# Side-chain swaps in a minibinder against adenylate kinase

The site near the C-terminus of this adenylate kinase from Malpighiales poses a mixed chemical problem. A helix carries exposed aliphatic and aromatic side chains among charged ones, with a strand and loops alongside. A binder has to cover the nonpolar surface without depriving the charges of water or partners.

Target sequence: MGTTGMNAKVSNEISVEKKPKKVAIILGGPGSGKGTQCARISKEFGYTHLSSGEILRKESRSQSDKAEMIGKMLKEGALVPPDVTVPLVVKAMDESKDTKFVFDGFPRDEETRSLFEEITKIDPELVLYFDCPDEVMEKRSLSRKEDRDDDVLETIRGRIKVFHDSTRPVINYYEQKGKLWKVDARKSKEEVYEAVKVFFILQEYDKANCCHIL

Starting binder, 92 residues: QKVFEEFDEIIKIMKKLAQNVDEEEAEEFEEEFDEAAEIFGKAKKIMKEKKKEKDEEDKEEAKKKYKKSMKKFVKKLKELIKKIQKYQSKQQ

The two are predicted to dock like this:
């Protein structure tokens, strides 16, 4: 352990530590209502909403040398590789001045989850699973009026398949860690938000260490 | 206060989620909610007494007691919501 002098020097130069980042994750198939609920969470609780779908769509329209590949994979409903997706999500976090993030549909497979946690050392505060039948997800996705290139039926079905094949193991991982909460996403947007609100209020209070004394 | 109003709303939502359970489970959940309400009531009382304190050291002591009571309350609510979700999973 010949690093005692180096640790003291580093501590002196960065004595004002940056605030740790907090992440809440919302997982569910396409059309399960993730984006709607994340927007409400962002407004009410001050989380920055990061949608991997929106990040990837933005990159697919950029001058990036990966833009064409990303666009094709999004159109097919396929998962974009972790070594592309994780850096883009991390970049979006770093460009933000905020310390609280709600991830919308990220991570979508075990390799992506593992890489993100390894790089950032962030363990999410909570993970919500929006439980929704496939046919409800299809119907909601087809009726979405956001003019997305990837909202055609074949792409939607590909994403539902990816959810079952690849994202379910992520859900199981967080369930085993005791961080997973299920939400019945068949309910109305307001009913779903009522349930979502419970988890965020409980989590925010635990984090704040009960500092609201008037 | 906003915090107390938010937790009152949370208890309402959790009671709604615990509806449609059998009689034995309903009695158990009612007992759990009563225990949570008692802990919450203690925290509210501590906050009220803290507001009356003029001495800075006594205010800080009351703040610590309030934090402990609210942590206990939140822990109780987290345990209860897990039980409710476990029951709901059986009903699917």

All structures and outcomes below come from computational prediction, and none has been measured. The binder meets the target through its first and third helices. Each variant is compared with the parent, the best design up to that point, and every swap is in the binder.

## 1. N20E/K82R

With N20E/K82R, the binder is predicted to bind more tightly, and this variant becomes the parent. In helix 1, Glu20 forms a salt bridge with the target's Lys187, where asparagine had no lasting contact. In helix 3, Arg82 still lies against the target's Trp181 and adds a hydrogen bond to the Gly178 backbone. Either new polar link could account for the gain.

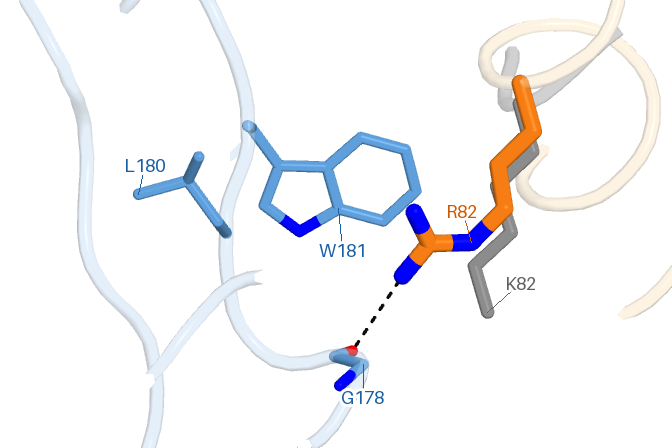
K82R beside the target's Gly178, Leu180 and Trp181, with the old side chain gray, the new one orange and target residues blue. The close-ups each come from a single predicted structure, whose polar contacts are dashed; the text follows the consensus of the predictions, so the two can differ.

## 2. K67D

K67D leaves predicted binding about the same, and the parent stays. The helix 3 lysine rested on the target's terminal Leu214, whereas aspartate only grazes Cys210 and His212. That contact with the tail seems dispensable.

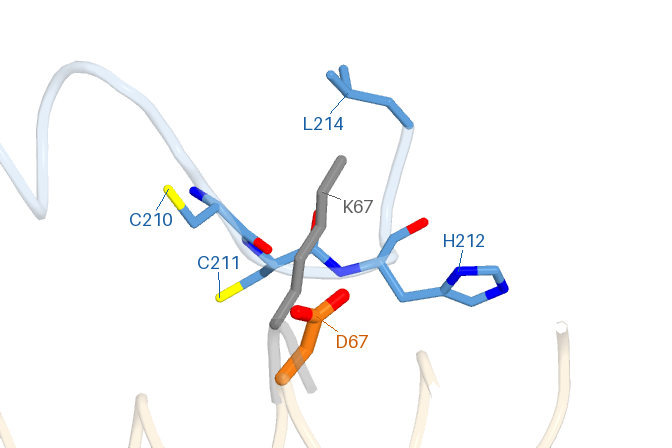
K67D near the target's Cys210, Cys211, His212 and Leu214.

## 3. M47F

M47F makes no appreciable difference to predicted binding and is not kept. The position is in helix 2, and neither methionine nor phenylalanine consistently reaches the target.

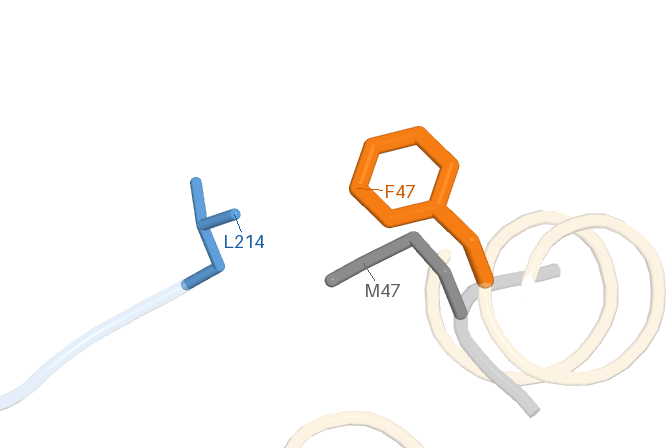
M47F, drawn with the target's Leu214.

## 4. K67P/L77V

The K67P/L77V variant is predicted to bind more weakly and is dropped. Pro67 gives up the target's Leu214, Val77 still touches Leu202, and the binder's Val74 loses Tyr205. Since aspartate was tolerated at position 67, likelier causes are proline's disruption of helix 3 or valine's shorter reach.

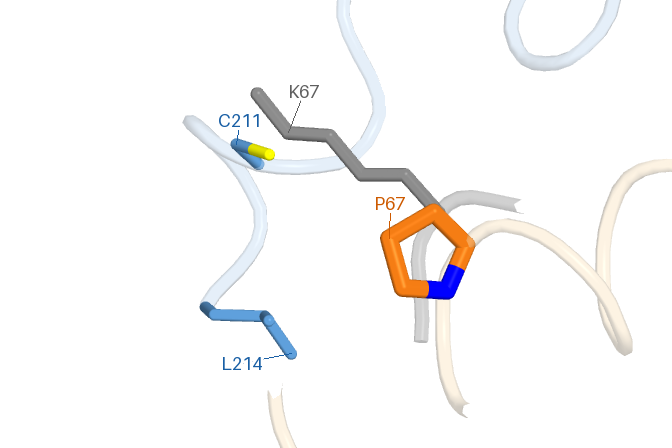
K67P with the target's Cys211 and Leu214.

## 5. E6S/I10L/L17F

E6S/I10L/L17F is predicted to bind much more weakly, so the parent stands. Ser6 retains little of glutamate's contact with the target's Ile201. Leu10 meets Val198, Ile201 and Leu202, as isoleucine did, and Phe17 reaches Ala195, where leucine only brushed Lys187. The binder also settles differently on the target, perhaps because the reshaped helix 1 fits poorly, but no single swap can be blamed.

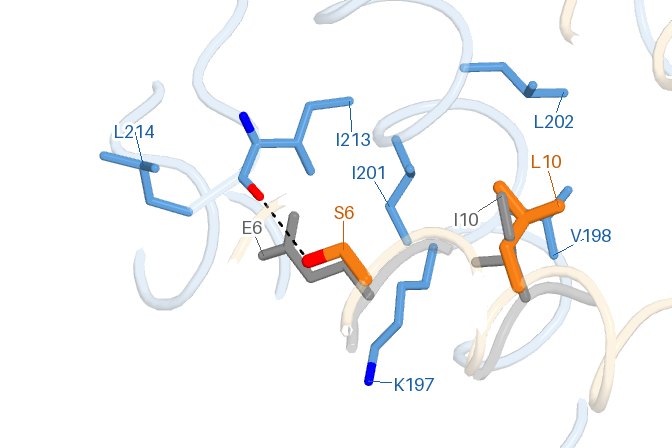
I10L and E6S among the target's Lys197, Val198, Ile201 and Leu202.

## 6. I10V/Y66V

Predicted binding is essentially unchanged by I10V/Y66V, and the pair is not adopted. Val10 holds the target's Val198 and Ile201 but no longer reaches Leu202. In helix 3, Val66 loses tyrosine's marginal contact with the target's Tyr205. The swaps could each be neutral, or they could cancel.

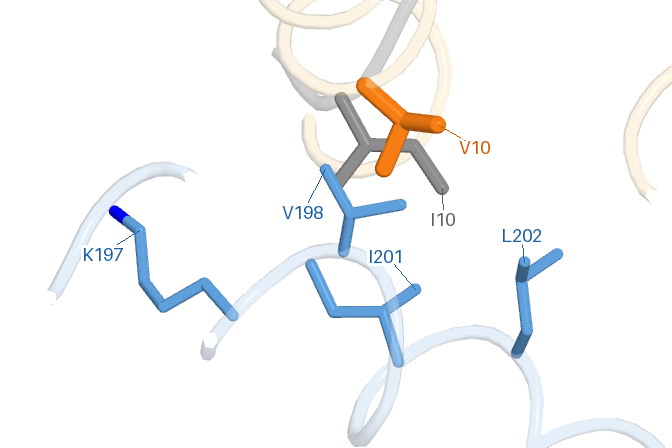
I10V facing the target's Val198, Ile201 and Leu202.

## 7. E6M/I10M/M70L

With E6M/I10M/M70L, the binder is predicted to bind far more weakly, and the variant is discarded. Both new methionines keep their predecessors' partners around the target's Ile201, and Leu70 adds Cys210 to its contact with Tyr205. The binder's Leu77, however, parts from Leu202. Crowding by the long Met10 is possible, though the contacts do not explain so large a loss.

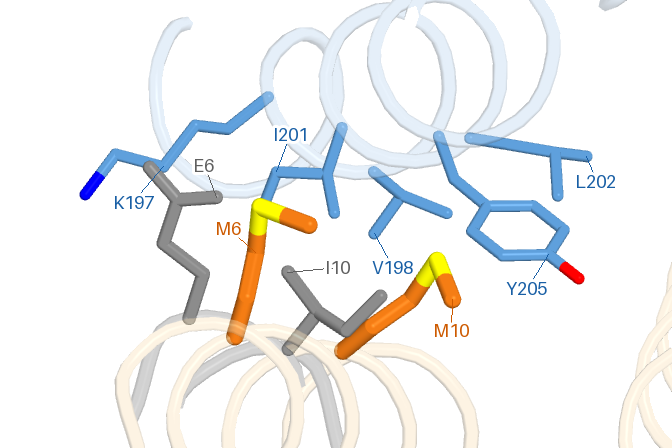
I10M and E6M along the target's Val198, Ile201, Leu202 and Tyr205.

## 8. L77A

L77A alone is predicted to bind more weakly and is not retained. Alanine still touches the target's Leu202, but the binder's Met14 loses Val198 and its Met70 loses Tyr205. Together with variant 4, this suggests that leucine's bulk helps seat both helices.

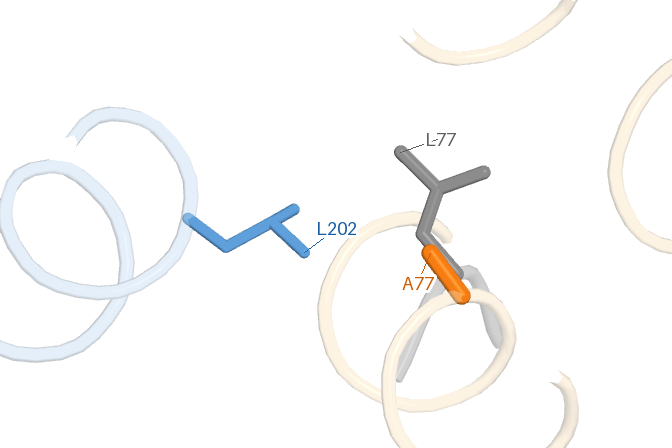
L77A opposite the target's Leu202.

## 9. I10V

On its own, I10V is predicted to bind more tightly, giving a new parent. Valine again keeps the target's Val198 and Ile201 while releasing Leu202. A smaller branched side chain may let the helices nest more comfortably, consistent with the poor results of variants carrying leucine or methionine here. In variant 6, Y66V apparently offset this benefit.

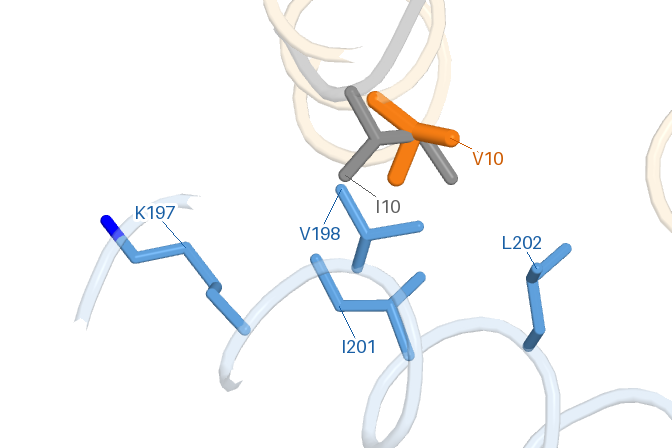
I10V with the target's Lys197, Val198, Ile201 and Leu202.

## 10. M14Y/K78Y

The M14Y/K78Y pair is predicted to bind more weakly and is set aside. Tyr78 trades lysine's salt bridge with the target's Asp206 for contacts with Trp181, Leu202, Ile213 and Leu214. Tyr14 stays on Val198, but the nearby binder residue Lys16 loses its salt bridge with Glu194. The cost could come from either lost ion pair or from the ring at position 14.

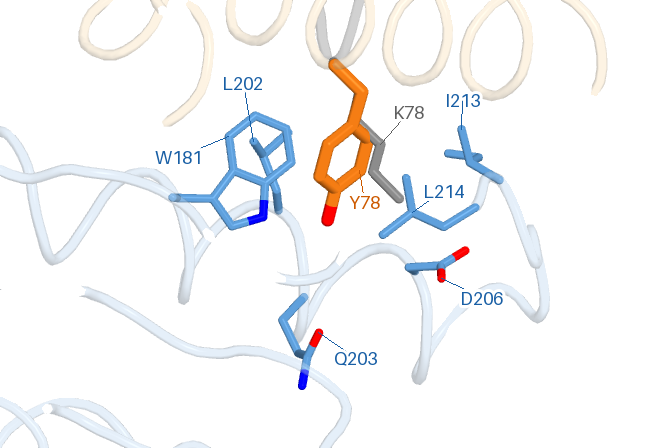
K78Y among the target's Trp181, Leu202, Asp206, Ile213 and Leu214.

## 11. V10I/K16Y/Y66I

V10I/K16Y/Y66I is predicted to bind much more weakly, leaving the parent in place. Tyr16 abandons the salt bridge with the target's Glu194 and lies against Ala195, Val198 and Phe199, while Ile66 reaches Leu214. The binder is repositioned: Ile10 loses its hold on the target, Phe7 leaves Ile201, and Glu9 separates from Lys197. The new nonpolar contacts seem to come at the expense of helix 1's alignment.

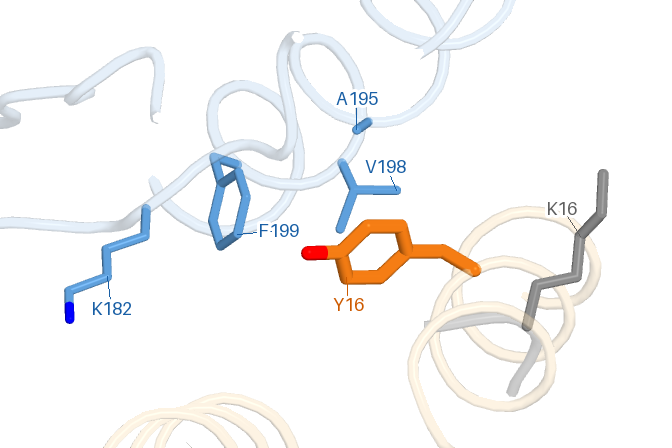
K16Y with the target's Lys182, Ala195, Val198 and Phe199, the old binder overlaid on the new pose.

## 12. F7L/E9R

With F7L/E9R, the binder is predicted to bind far more weakly, and neither swap is kept. Leu7 retains the target's Tyr205 but loses Ile201. Arg9 puts a positive charge beside the target's Lys197, replacing a salt bridge with likely repulsion, and the binder's Lys16 and Met70 also lose their partners. The charge reversal is a plausible cause, although it is not tested alone.

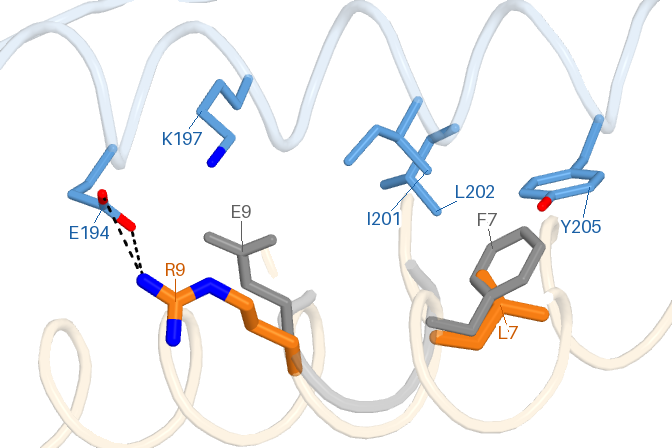
F7L and E9R near the target's Lys197, Ile201 and Tyr205.

## 13. I13R

The I13R variant is predicted to bind more weakly and is not carried forward. Like isoleucine, arginine lies against the target's Glu194 and Val198, but it forms no salt bridge, and the binder's Lys16 loses its own with Glu194. A nonpolar residue probably covers Val198 better without disturbing that pair.

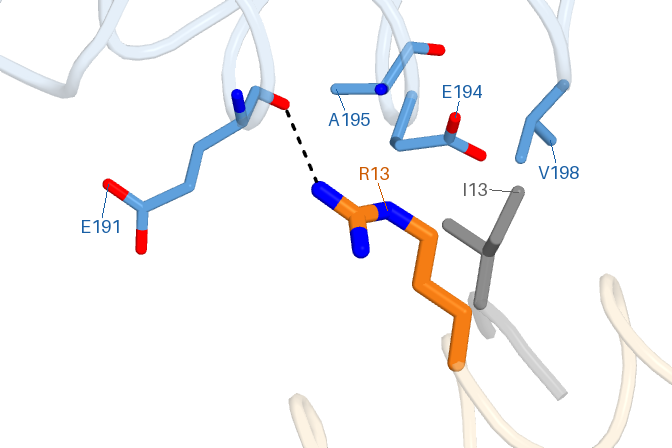
I13R beside the target's Glu191, Glu194, Ala195 and Val198.

## 14. F7H

F7H by itself is predicted to bind much more weakly and is rejected. Phenylalanine spanned the target's Ile201 and Tyr205, whereas histidine only skims Tyr205. The binder moves, and its Val10 loses Val198 and Ile201. The polar imidazole ring appears ill suited to this hydrophobic patch.

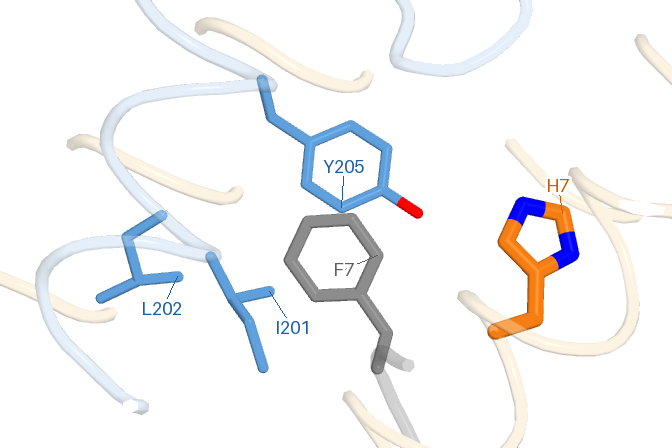
F7H with the target's Ile201, Leu202 and Tyr205.

## 15. F7M

F7M is predicted to bind about as tightly as the parent, which is retained. Methionine keeps the target's Tyr205 and exchanges Ile201 for Leu202. Position 7 thus seems to need a sizeable nonpolar side chain, but not necessarily a ring.

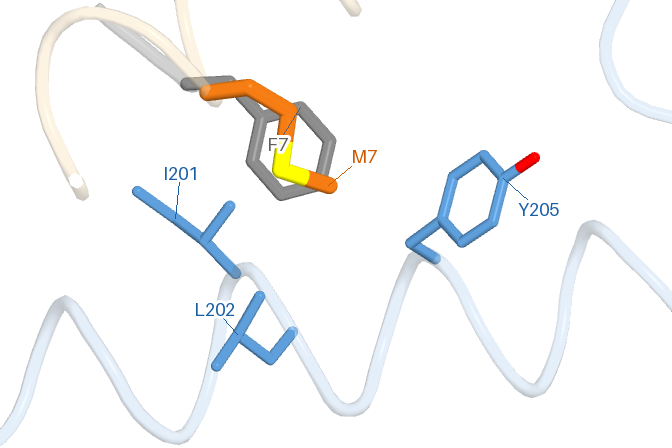
F7M against the target's Ile201, Leu202 and Tyr205.

## 16. E6D/K71Q/K78Y

E6D/K71Q/K78Y is predicted to bind more tightly and takes over as the parent. Asp6 stays on the target's Ile201, and Gln71 reaches Cys211, where lysine had no regular partner. Tyr78 again exchanges the Asp206 salt bridge for Trp181, Leu202, Ile213 and Leu214, and the binder's Val74 gains Ile213. Helix 3 may now hold the target's tail better, though the credit cannot be divided. The return of Tyr78 casts suspicion on M14Y in variant 10.

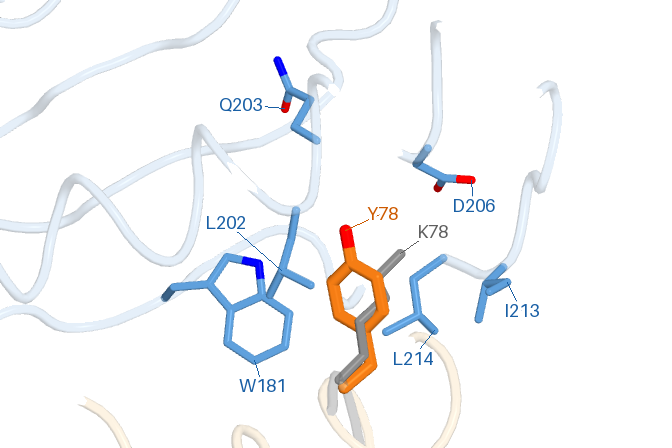
K78Y surrounded by the target's Trp181, Leu202, Asp206, Ile213 and Leu214.

## 17. K75W

Predicted binding hardly changes with K75W, and the lysine stays. Tryptophan touches the target's Ile213 just as lysine did, while the binder's Tyr78 loses Leu214. The larger ring finds no new partner.

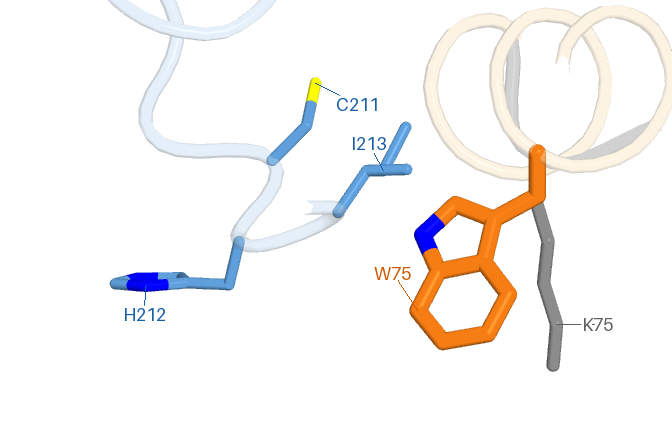
K75W near the target's Cys211, His212 and Ile213.

## 18. F7M/A43M/M70L

The F7M/A43M/M70L variant is predicted to bind about as well as the parent and does not replace it. Met7 keeps the target's Leu202 and Tyr205 but loses Ile201, Leu70 remains on Tyr205, and Met43 in helix 2 stays clear of the target. Elsewhere, gains such as a hydrogen bond from the binder's Asp6 to Tyr205 may balance lost contacts with Val198, Cys211 and Ile213. M70L is tolerated here, making it a less likely culprit in variant 7.

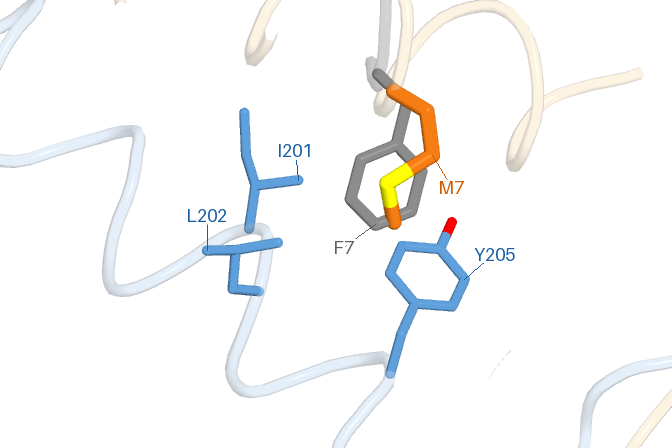
F7M alongside the target's Ile201, Leu202 and Tyr205.

## The resulting design

The best design overall is variant 16, which differs from the start by E6D/I10V/N20E/K71Q/K78Y/K82R. It is predicted to bind much more tightly than the starting binder, and its interface is modelled with confidence.

Final binder: QKVFEDFDEVIKIMKKLAQEVDEEEAEEFEEEFDEAAEIFGKAKKIMKEKKKEKDEEDKEEAKKKYKKSMQKFVKKLYELIRKIQKYQSKQQ

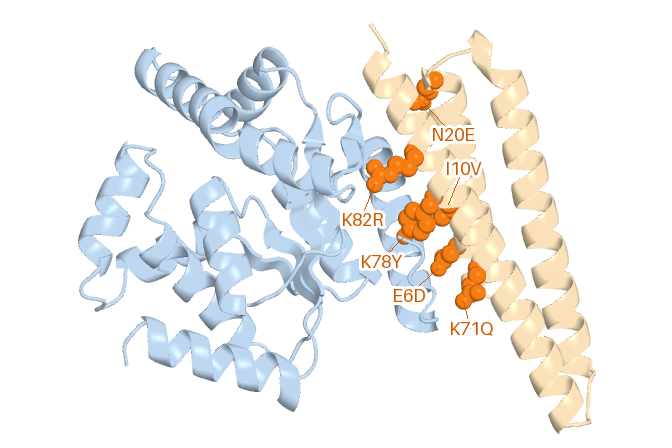
The whole final complex, with the target pale blue, the binder pale orange and side chains that differ from the start as orange spheres.

## What the target asks of a binder

The predictions favor close nonpolar coverage of the target's Val198, Ile201, Leu202 and Tyr205. On the binder, that means phenylalanine or methionine at position 7, compact valine at 10, isoleucine at 13 and leucine at 77, supported by Met14, Met70 and Val74.

Along the edge of this patch, the favored design pairs the binder's Glu9, Lys16 and Glu20 with the target's Lys197, Glu194 and Lys187, respectively. Its Tyr78, Ile81, Arg82 and Gln85 gather around the target's Trp181, with the last two also hydrogen bonding to nearby backbone. Tyr78 and Gln71 reach the target's tail, although their separate contributions remain unknown.

The predictions most clearly argue against histidine at binder position 7, arginine at 13 and alanine at 77. Evidence from combined swaps also cautions against a positive charge at 9, leucine or methionine at 10, tyrosine at 14 or 16, and proline within helix 3. The swaps tried in helix 2 and the extra bulk at 75 bring no predicted benefit.